Computed effects of sequence changes in an antibody Fv against a Streptomyces acyl carrier protein

The surface covered by the antibody lies mostly on the helices of the target, with some neighbouring loop. It is a mixed surface: leucines and other greasy side chains sit among acidic ones, with small glycines at one edge. The target is acyl carrier protein from Streptomyces, possibly a single domain of it, one of a family of small proteins that ferry growing acyl chains between enzymes. Both the structures and the binding outcomes below were computed; none was measured in the laboratory.

Target sequence: MAVLSDELVECLIQGLGVPPDTIAPDATFEDLGLDSLALLELTVIYQEKTGYEPTGITPQSTLLEASTALQAHDDPAGAAPPLAKGTP
Starting antibody, heavy and light variable domains: VH: EVQLVESGGGVVQPGRSLRLSCAASGFTFSDYVMHWVRQAPGKGPEWVAVIFTGGSNTHSADSVKGRFTISRDNSFNTLYLQMNSLGPEDTAVYYCARNGYDERREKYSEGFDFWGQGTLVTVSS VL: QSVLTQPPSVSGAPGQRVTISCTGSSSNIGSFFSVHWYQQLPGRAPKLLIFDDDERPSGVPDRFSGSKSGTSASLAITGLQTEDEAYYYCQSLDLSLKAAVFGGGTKVTVL

The two are predicted to dock like this:
């Protein structure tokens, strides 16, 4: 079962001020009211927090899709499949 | 009428500091994302830094990170750039620029819709 | 080196059409960001000419137009006039640099 990235959610809430009750796996960044400039800011915040270059973040991405892409990219070196947090 | 007026430029020696100001009028300053952009003689513009409406989120170009600090005072409609450890590579006209807002989409655009006339900073021995 | 690549100059006679290219990459123009164009007259600040790829601010004549395809953008000036002699810059956001990036500029000369 796929799960949201804790790091991404923290960046959204603490870094951009997104209301926690709007966070849902099937919400898009556009649904949260984030424009392209806010997404650029999100990439800055995420990289400062994690050290990884974010990928897969677009206005039309759901939070779950972005979480999956970020987890796969951030640790590609043969860890368990990155399709869900807490992989089998 | 939107106006942005920069001040505080001048000639300084390497290693010194300057603080630039930008006085804003003709719009609700606190509603706008603001930028500093610089232009070295004979070159294109170079983005320097951004500050968001609340004043707590900022980001700077790698070339100035750790040396320059953007800030704003929404009660005085003023944008600032604190420039420390200046070197010859920082010689440029410094512009205050407003991030455009797309009223039709009710979202910020990505372009700079108003620029000040600039203030010249020269770093020279 | 500017992140966005523009030709250093283009020229045309009055009444002609000129185009200015702006070539970027997948991290800027080729991403989900728009391209913006600025006109800069000598001794003056840049002025927004085209925003969001192809939109004109109020007061900009319709002989200025923009387009974007793939990782590149183009500014076209039709009916070239002597007052169009200026520098023109393209601009986008860039995900990799986490910054706004500009072209090096194109001088338009009216012959």
């Amino acid at each position: 079962m796929a799960v949201l990235s804790d790091e991404l959610v923290e960046c959204l809430i603490q870094g951009l001020g997104v209301p926690p009750d709007t966070i849902a796996p099937d919400a898009t960044f556009e649904d949260l009211g984030l424009d392209s400039l806010a997404l650029l800011e999100l990439t800055v915040i995420y990289q400062e927090k994690t050290g990884y270059e974010p990928t897969g973040i677009t206005p039309q991405s759901t939070l779950l899709e972005a979480s999956t892409a970020l987890q796969a990219h951030d640790d590609p070196a043969g860890a368990a499949p990155p399709l869900a947090k807490g992989t089998p | 009428e939107v106006q942005l007026v920069e001040s505080g430029g001048g000639v300084v020696q390497p290693g010194r500091s300057l603080r630039l100001s930008c006085a804003a009028s003709g719009f609700t300053f606190s509603d706008y994302v603001m930028h500093w952009v610089r232009q070295a003689p004979g070159k294109g513009p170079e983005w320097v830094a951004v500050i968001f409406t609340g004043g707590s989120n900022t980001h700077s170009a790698d070339s100035v990170k750790g040396r320059f600090t953007i800030s704003r005072d929404n009660s005085f409609n003023t944008l600032y750039l604190q420039m420390n450890s200046l070197g010859p590579e920082d010689t440029a006209v410094y512009y205050c620029a407003r991030n455009g807002y797309d009223e039709r989409r009710e979202k910020y655009s990505e372009g700079f819709d108003f620029w000040g006339q600039g203030t010249l900073v020269t770093v020279s021995s | 080196q500017s992140v966005l690549t523009q030709p250093p100059s283009v020229s045309g006679a009055p009444g002609q059409r000129v185009t200015i290219s702006c070539t970027g990459s997948s991290s800027n123009i080729g991403s989900f960001f728009s391209v913006h164009w600025y006109q800069q007259l000598p001794g003056r600040a840049p002025k927004l000419l085209i925003f969001d790829d192809d939109e004109r601010p109020s007061g900009v004549p319709d002989r200025f137009s923009g387009s974007k395809s793939g990782t590149s953008a183009s500014l076209a000036i039709t009916g070239l006039q002597t007052e169009d002699e200026a520098y023109y810059y393209c601009q986008s956001l860039d995900l990799s640099l986490k910054a706004a990036v500009f072209g090096g500029g194109t001088k338009v000369t009216v012959l």

Residues are numbered sequentially along each chain, not by an antibody scheme. In the starting model, heavy-chain V33 and F52 lay against L37 of the target, and F52 also met E41. Heavy-chain N57 hydrogen-bonded to E41, and H59 rested on V44. In heavy-chain CDR-H3, K107 paired with the acidic E30, the backbone of Y108 hydrogen-bonded to D35, and E110 hydrogen-bonded to S36. On the light-chain side, F32 and F33 covered S36, with F32 reaching L39, T58 and P59. Light-chain L93 met L37 and L40, while K98 lay along T43, V44 and Q47 and paired with E53. Each round below made one or two changes to the best design so far, called the running best.

Round 1 combined heavy-chain F52L in CDR-H2 with light-chain L95Y in CDR-L3. F52 had covered target L37 and E41; L95 had only light contact with L40, T43 and E53. Predicted binding was much weaker, and the starting design remained the running best. The model gave no dependable placement for either new side chain, so the contacts cannot explain the drop or divide it between the two changes.

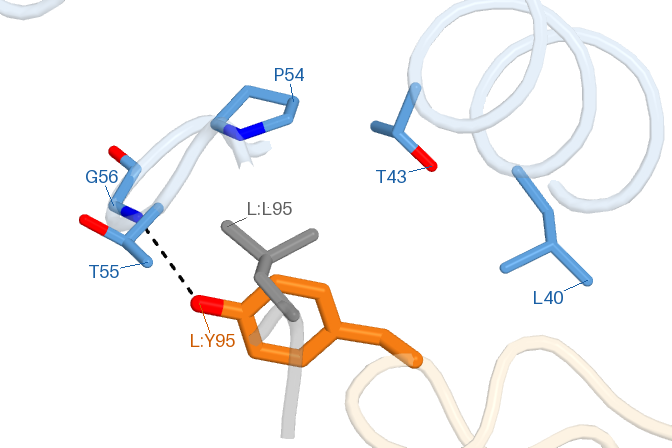
Close-up of light-chain L95Y near target L40, T43, P54, T55 and G56, with the old side chain in gray, the new one in orange and the target's residues in blue. Each close-up shows one of several predicted models, with close polar atoms joined by dashes; the discussion ignores those that don't recur across predictions.

Round 2 changed the same heavy-chain position differently, with F52R alone. The phenylalanine it replaced lay on L37 and E41. Predicted binding was about the same, and the change was not kept. R52 no longer covered L37 but formed a salt bridge with E41, so the gain of opposite charge probably offset the loss of greasy contact.

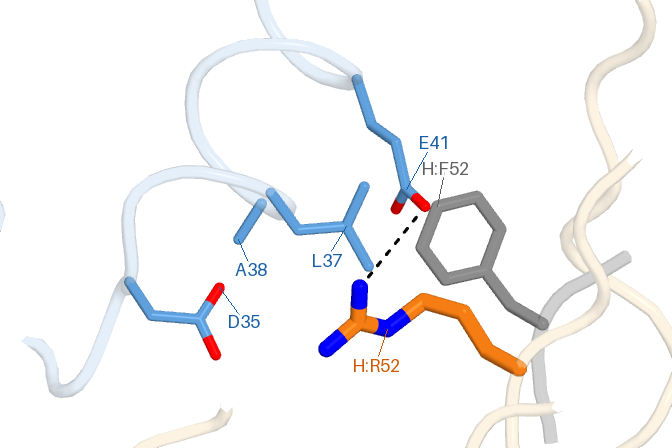
Close-up of heavy-chain F52R with target D35, L37, A38 and E41.

Round 3 made light-chain S96H in CDR-L3, where the serine had only grazed target E53. Predicted binding was stronger, and H96 entered the running best. The histidine hydrogen-bonded to E53. A larger polar side chain that can reach this acidic residue is a likely reason for the gain.

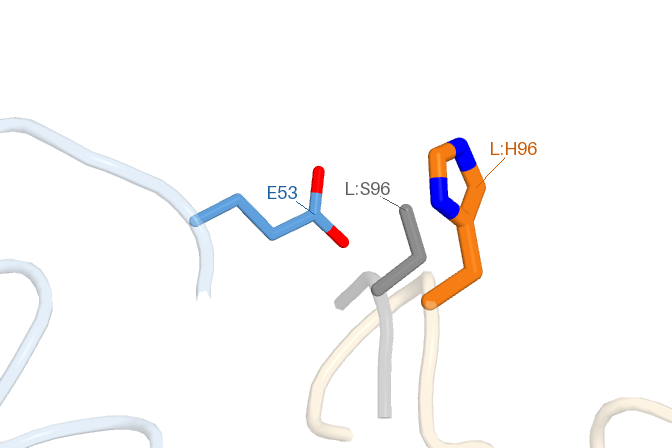
Close-up of light-chain S96H with target E53.

Round 4 tested light-chain L93E, also in CDR-L3. L93 had rested against target L40, one greasy side chain on another. With glutamate there, predicted binding was weaker, and L93 was retained. E93 made only slight contact with S36 and L37, and the contact with L40 was gone. A charged side chain is probably a poor substitute for leucine on this greasy patch.

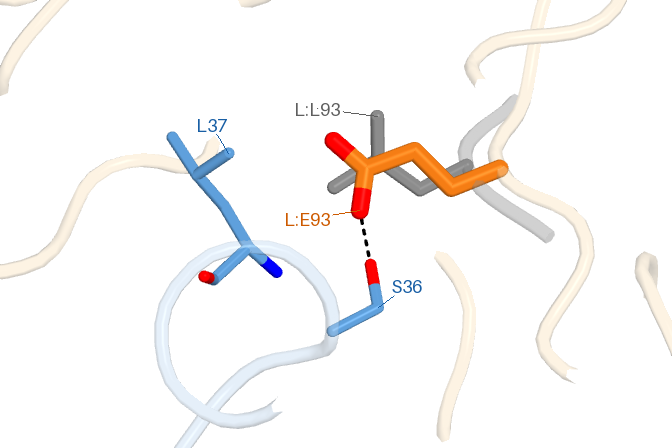
Close-up of light-chain L93E with target S36 and L37, the old binder laid onto the new pose.

Round 5 paired heavy-chain V33W in CDR-H1 with light-chain L95Y. V33 had sat on target L37, and L95 had only brushed E53. Predicted binding was weaker, and neither change was carried forward. Yet the new side chains touched more of the target: W33 reached D35, L37 and A38, while Y95 met T43, E53 and P54 and hydrogen-bonded to the backbone of P54. The antibody also shifted, and heavy-chain N57 lost its contact with I45 while light-chain K98 lost its hydrogen bond to Q47. The contacts do not settle why the result was weaker, nor which change was responsible.

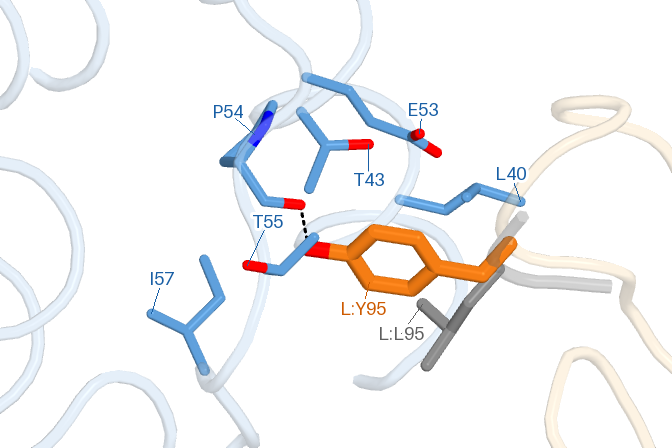
Close-up of light-chain L95Y with target L40, T43, E53, P54, T55 and I57.

Round 6 made heavy-chain N99V in CDR-H3, at a residue in slight contact with target L37. Predicted binding was level with the running best, which kept N99. V99 did settle against L37, but light-chain K98 lost its salt bridge with E53. The added greasy contact may have been cancelled by that lost charge pairing.

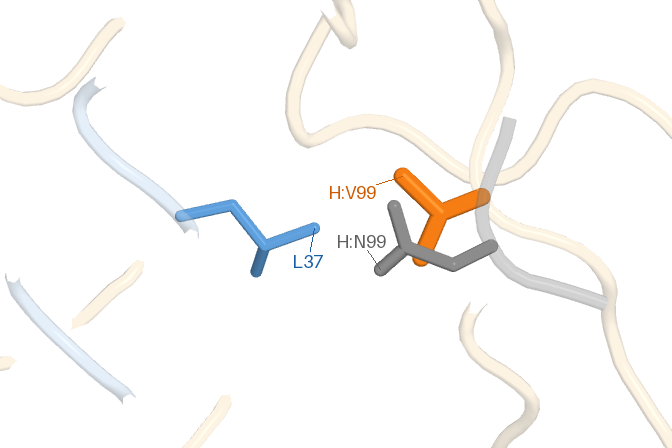
Close-up of heavy-chain N99V with target L37.

Round 7 changed two neighbours in CDR-H2, heavy-chain G55Y and S56L. Neither original residue had a steady contact with the target. Predicted binding was stronger, and both changes joined the running best. Y55 now lay across Q14, G15 and G17, while L56 still touched nothing steadily. The broad aromatic ring over this glycine-rich edge is the likelier source of the gain, although this round did not separate the two changes.

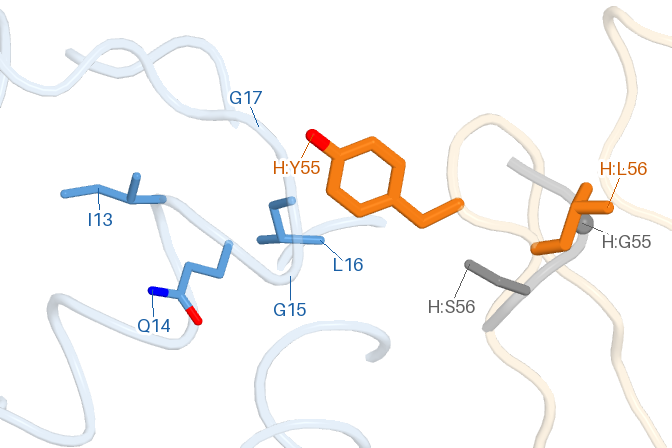
Close-up of heavy-chain G55Y and S56L with target I13, Q14, G15, L16 and G17, the old binder laid onto the new pose.

Round 8 returned to heavy-chain position 52 with F52N. F52 was still covering target L37 and E41. Predicted binding was much weaker, so F52 stayed. N52 hydrogen-bonded to E41 but left L37 uncovered, and Y55 lost its contacts with Q14 and G15. The small, uncharged asparagine probably offered neither the greasy surface of phenylalanine nor the full charge of arginine.

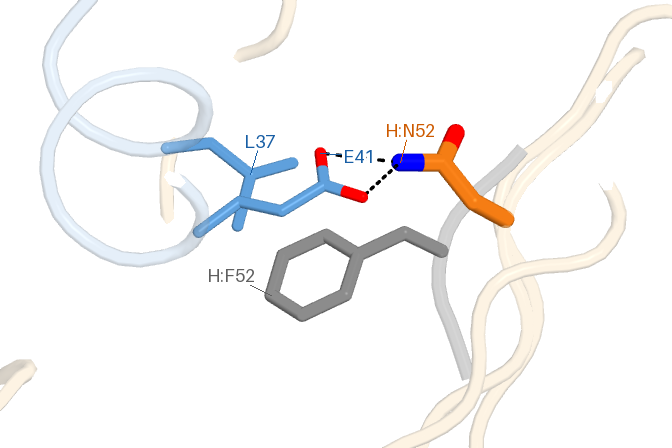
Close-up of heavy-chain F52N with target L37 and E41.

Round 9 joined heavy-chain F52Y to light-chain H96S, which restored the original serine. F52 touched target L37 and E41, and H96 both hydrogen-bonded to and lay against E53. Predicted binding was essentially unchanged, and the running best stood. Y52 kept both contacts of the phenylalanine, S96 had only slight contact with E53, and light-chain K98 gained contact with P54. Tyrosine seems to be tolerated at 52, but a small gain from one change could be hiding a small loss from the other.

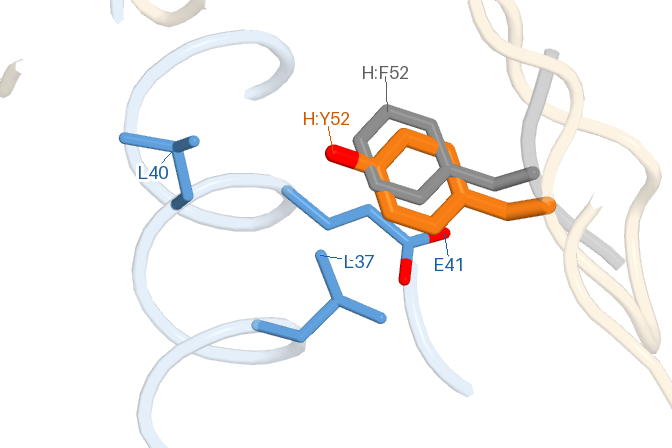
Close-up of heavy-chain F52Y with target L37, L40 and E41.

Round 10 made heavy-chain Y55F, which removes only the hydroxyl from the ring lying over target Q14, G15 and G17. Predicted binding did not move appreciably, and Y55 was kept. F55 held the same three residues and also touched L16. The aromatic ring, rather than the hydroxyl, therefore appears to do most of the work here.

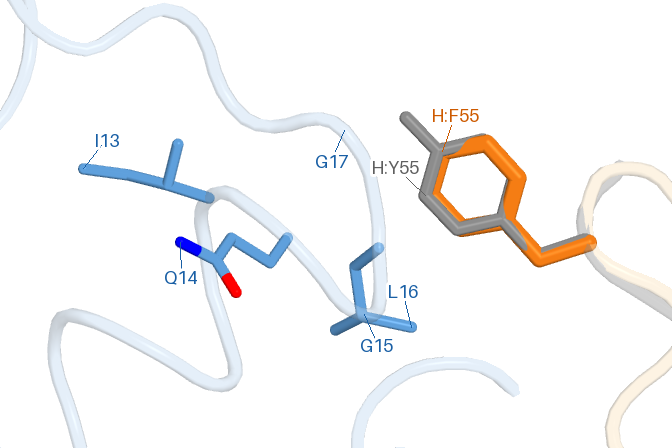
Close-up of heavy-chain Y55F with target I13, Q14, G15, L16 and G17.

Round 11 made the same kind of change in CDR-H3, heavy-chain Y108F. The backbone of Y108 hydrogen-bonded to target D35, and its side chain lay on L37. Predicted binding was stronger, and F108 became part of the running best. Both contacts were preserved, so the contacts alone do not account for the gain. One possibility is that the less polar ring is better suited to the greasy L37.

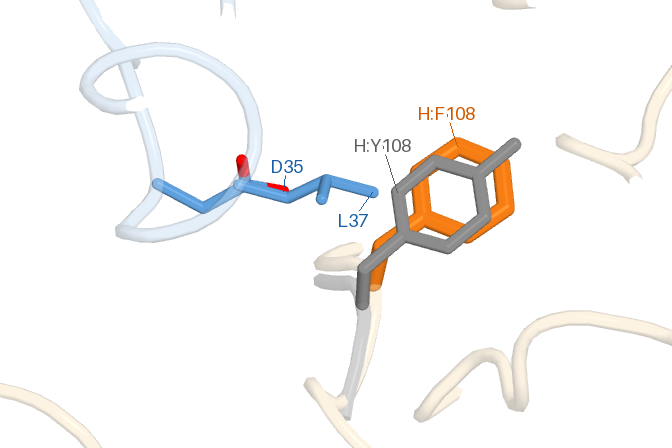
Close-up of heavy-chain Y108F with target D35 and L37.

Round 12 made heavy-chain Y55D, replacing the ring over target Q14, G15 and G17 with a short acidic side chain. Predicted binding was weaker, and the tyrosine remained. D55 made only slight contact with Q14 and G15. Light-chain K98 formed a salt bridge with E53, but this evidently did not make up the difference. The likely cause is the loss of the broad aromatic surface.

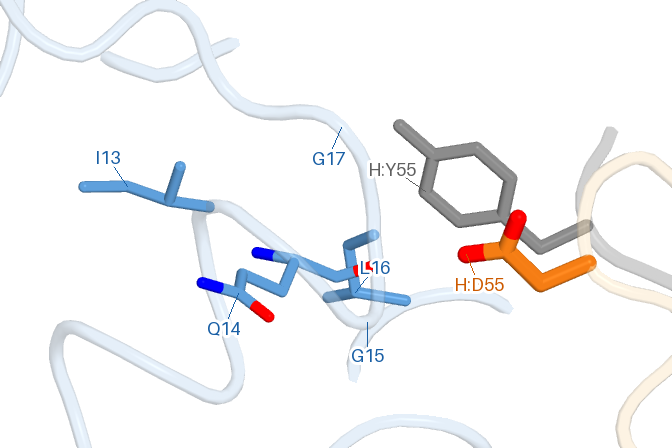
Close-up of heavy-chain Y55D with target I13, Q14, G15, L16 and G17.

Round 13 made heavy-chain L56G, beside Y55 in CDR-H2. L56 had no steady contact with the target. Predicted binding was about equal, and L56 was left in place. G56 touched nothing steadily either, which fits a position where the side chain matters little.

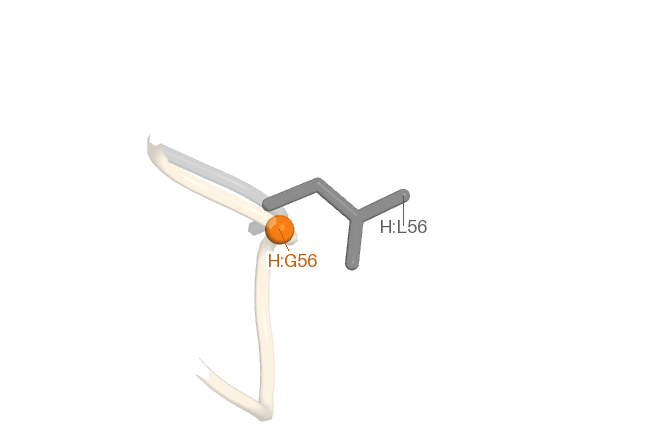
Close-up of heavy-chain L56G, with no target residue close enough to be drawn.

Round 14 combined heavy-chain T58H in CDR-H2 with heavy-chain R104E in CDR-H3. Neither T58 nor R104 had a steady contact with the target. Predicted binding was weaker, and both changes were dropped. H58 came into slight contact with V44 and E48, while E104 still met nothing. These contacts do not explain the loss, and the two changes cannot be told apart.

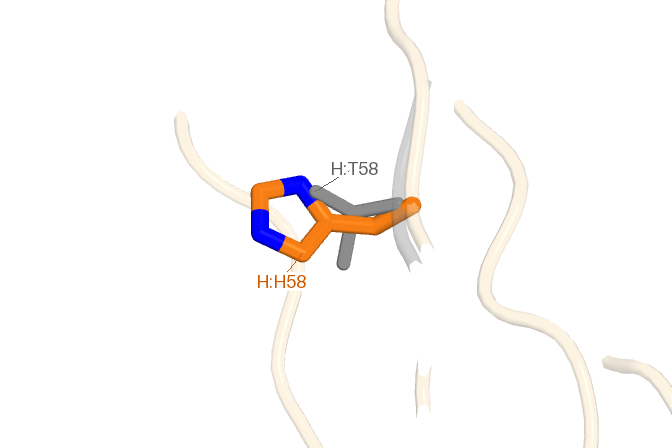
Close-up of heavy-chain T58H, with no target residue close enough to be drawn.

Round 15 made heavy-chain N57Y in CDR-H2. The side chain of N57 hydrogen-bonded to the backbone of target G15 and to E41. Predicted binding was much weaker, and N57 was retained. Y57 lay on I45 and E48 instead, and both hydrogen bonds were lost. Nearby, Y55 lost contact with Q14 and G17, and light-chain L93 came away from L40. The bulky ring probably could not replace the small polar side chain without disturbing its neighbours.

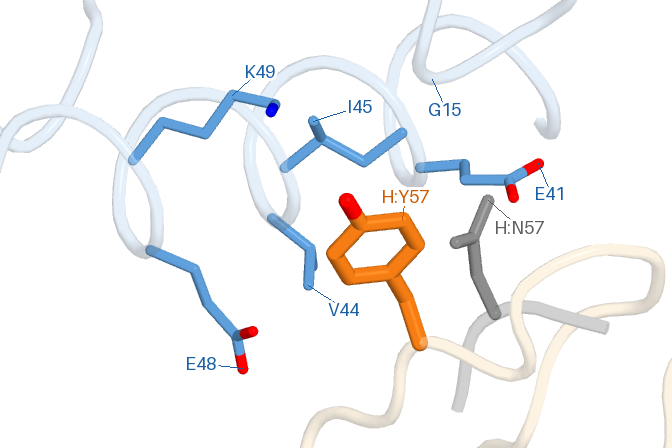
Close-up of heavy-chain N57Y with target G15, E41, V44, I45, E48 and K49.

Round 16 made light-chain D94I in CDR-L3, where the aspartate had slight contact with target L40. Predicted binding was weaker, and D94 stayed. I94 had no steady contact, and the antibody shifted. Heavy-chain F52 and H59 gained contact with L40, but Y55 lost Q14 and G17, and N57 lost its hydrogen bond to the backbone of G15. Those losses on the heavy-chain side may explain the result, though how a change at 94 led to them is unclear.

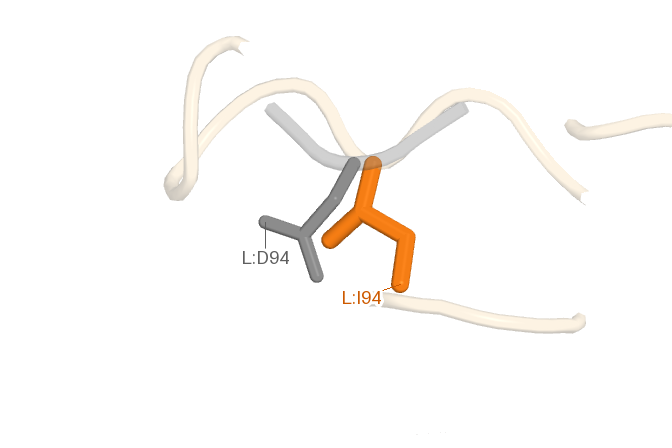
Close-up of light-chain D94I, the old binder laid onto the new pose, with no target residue close enough to be drawn.

Round 17 made light-chain F33Y in CDR-L1, where the phenylalanine lay on target S36. Predicted binding was about the same, and F33 was kept. Y33 held S36, but the antibody shifted and Y55 lost its contacts with Q14, G15 and G17. In exchange, heavy-chain F52 met L40, K107 hydrogen-bonded to the backbone of G33, and light-chain F32 touched E30. These gains may have balanced the losses.

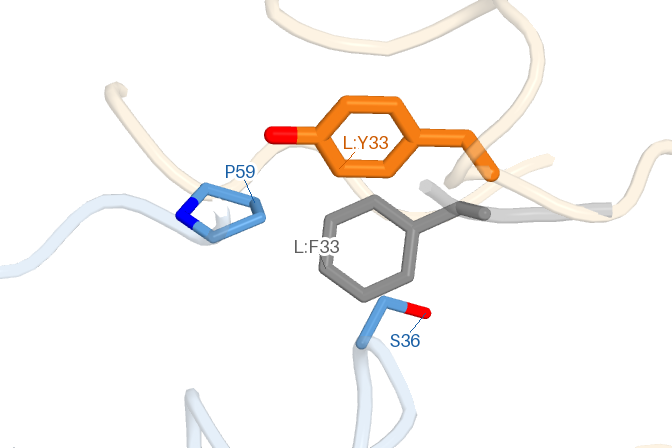
Close-up of light-chain F33Y with target S36 and P59, the old binder laid onto the new pose.

The overall best was the running best from round 11, carrying heavy-chain G55Y, S56L and Y108F with light-chain S96H. Its predicted binding was much stronger than that of the starting design.

Final antibody, heavy and light variable domains: VH: EVQLVESGGGVVQPGRSLRLSCAASGFTFSDYVMHWVRQAPGKGPEWVAVIFTGYLNTHSADSVKGRFTISRDNSFNTLYLQMNSLGPEDTAVYYCARNGYDERREKFSEGFDFWGQGTLVTVSS VL: QSVLTQPPSVSGAPGQRVTISCTGSSSNIGSFFSVHWYQQLPGRAPKLLIFDDDERPSGVPDRFSGSKSGTSASLAITGLQTEDEAYYYCQSLDLHLKAAVFGGGTKVTVL

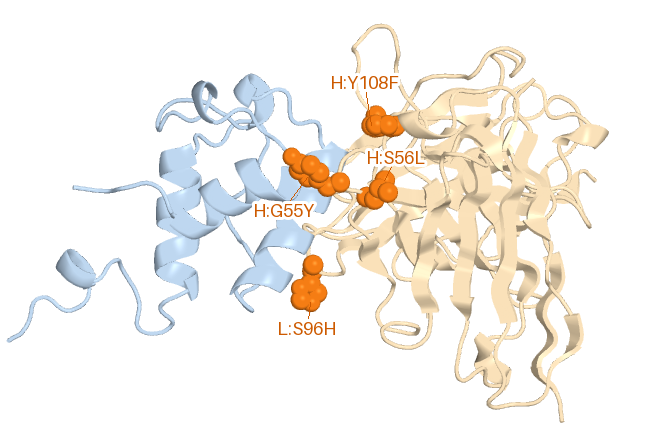
The whole final complex, with the target in pale blue, the binder in pale orange and the side chains that differ from the start as orange spheres.

For this target, the predictions favor a greasy, largely aromatic centre with polar contacts around it. Heavy-chain 52 should cover L37 and E41 with an aromatic ring; arginine held level by pairing with E41, whereas asparagine was much weaker. Leucine there also did poorly, but only alongside another change. Heavy-chain 55 wants a tyrosine or phenylalanine over Q14, G15 and G17, not an aspartate, while its neighbour at 56 appears to matter little. Heavy-chain 57 should remain a small asparagine that can hydrogen-bond to G15 and E41, and a bulky tyrosine is best avoided. At heavy-chain 108, phenylalanine was favored over tyrosine against L37.

On the light chain, position 93 calls for a leucine against L40 rather than an acidic side chain. Histidine at 96 is favored for reaching E53, with some doubt, since restoring serine together with F52Y cost nothing overall. Aspartate at 94 is better left alone than replaced by isoleucine. Tyrosine at 95 appeared only in weaker pairs, so its own effect is unknown. Heavy-chain H59, K107 and E110 and light-chain F32 and K98 also touch the target, but they were never changed, and their importance is inferred from contacts alone. More contact was not a reliable guide by itself: a change that added contacts in one place often did no good when it disturbed those already made elsewhere.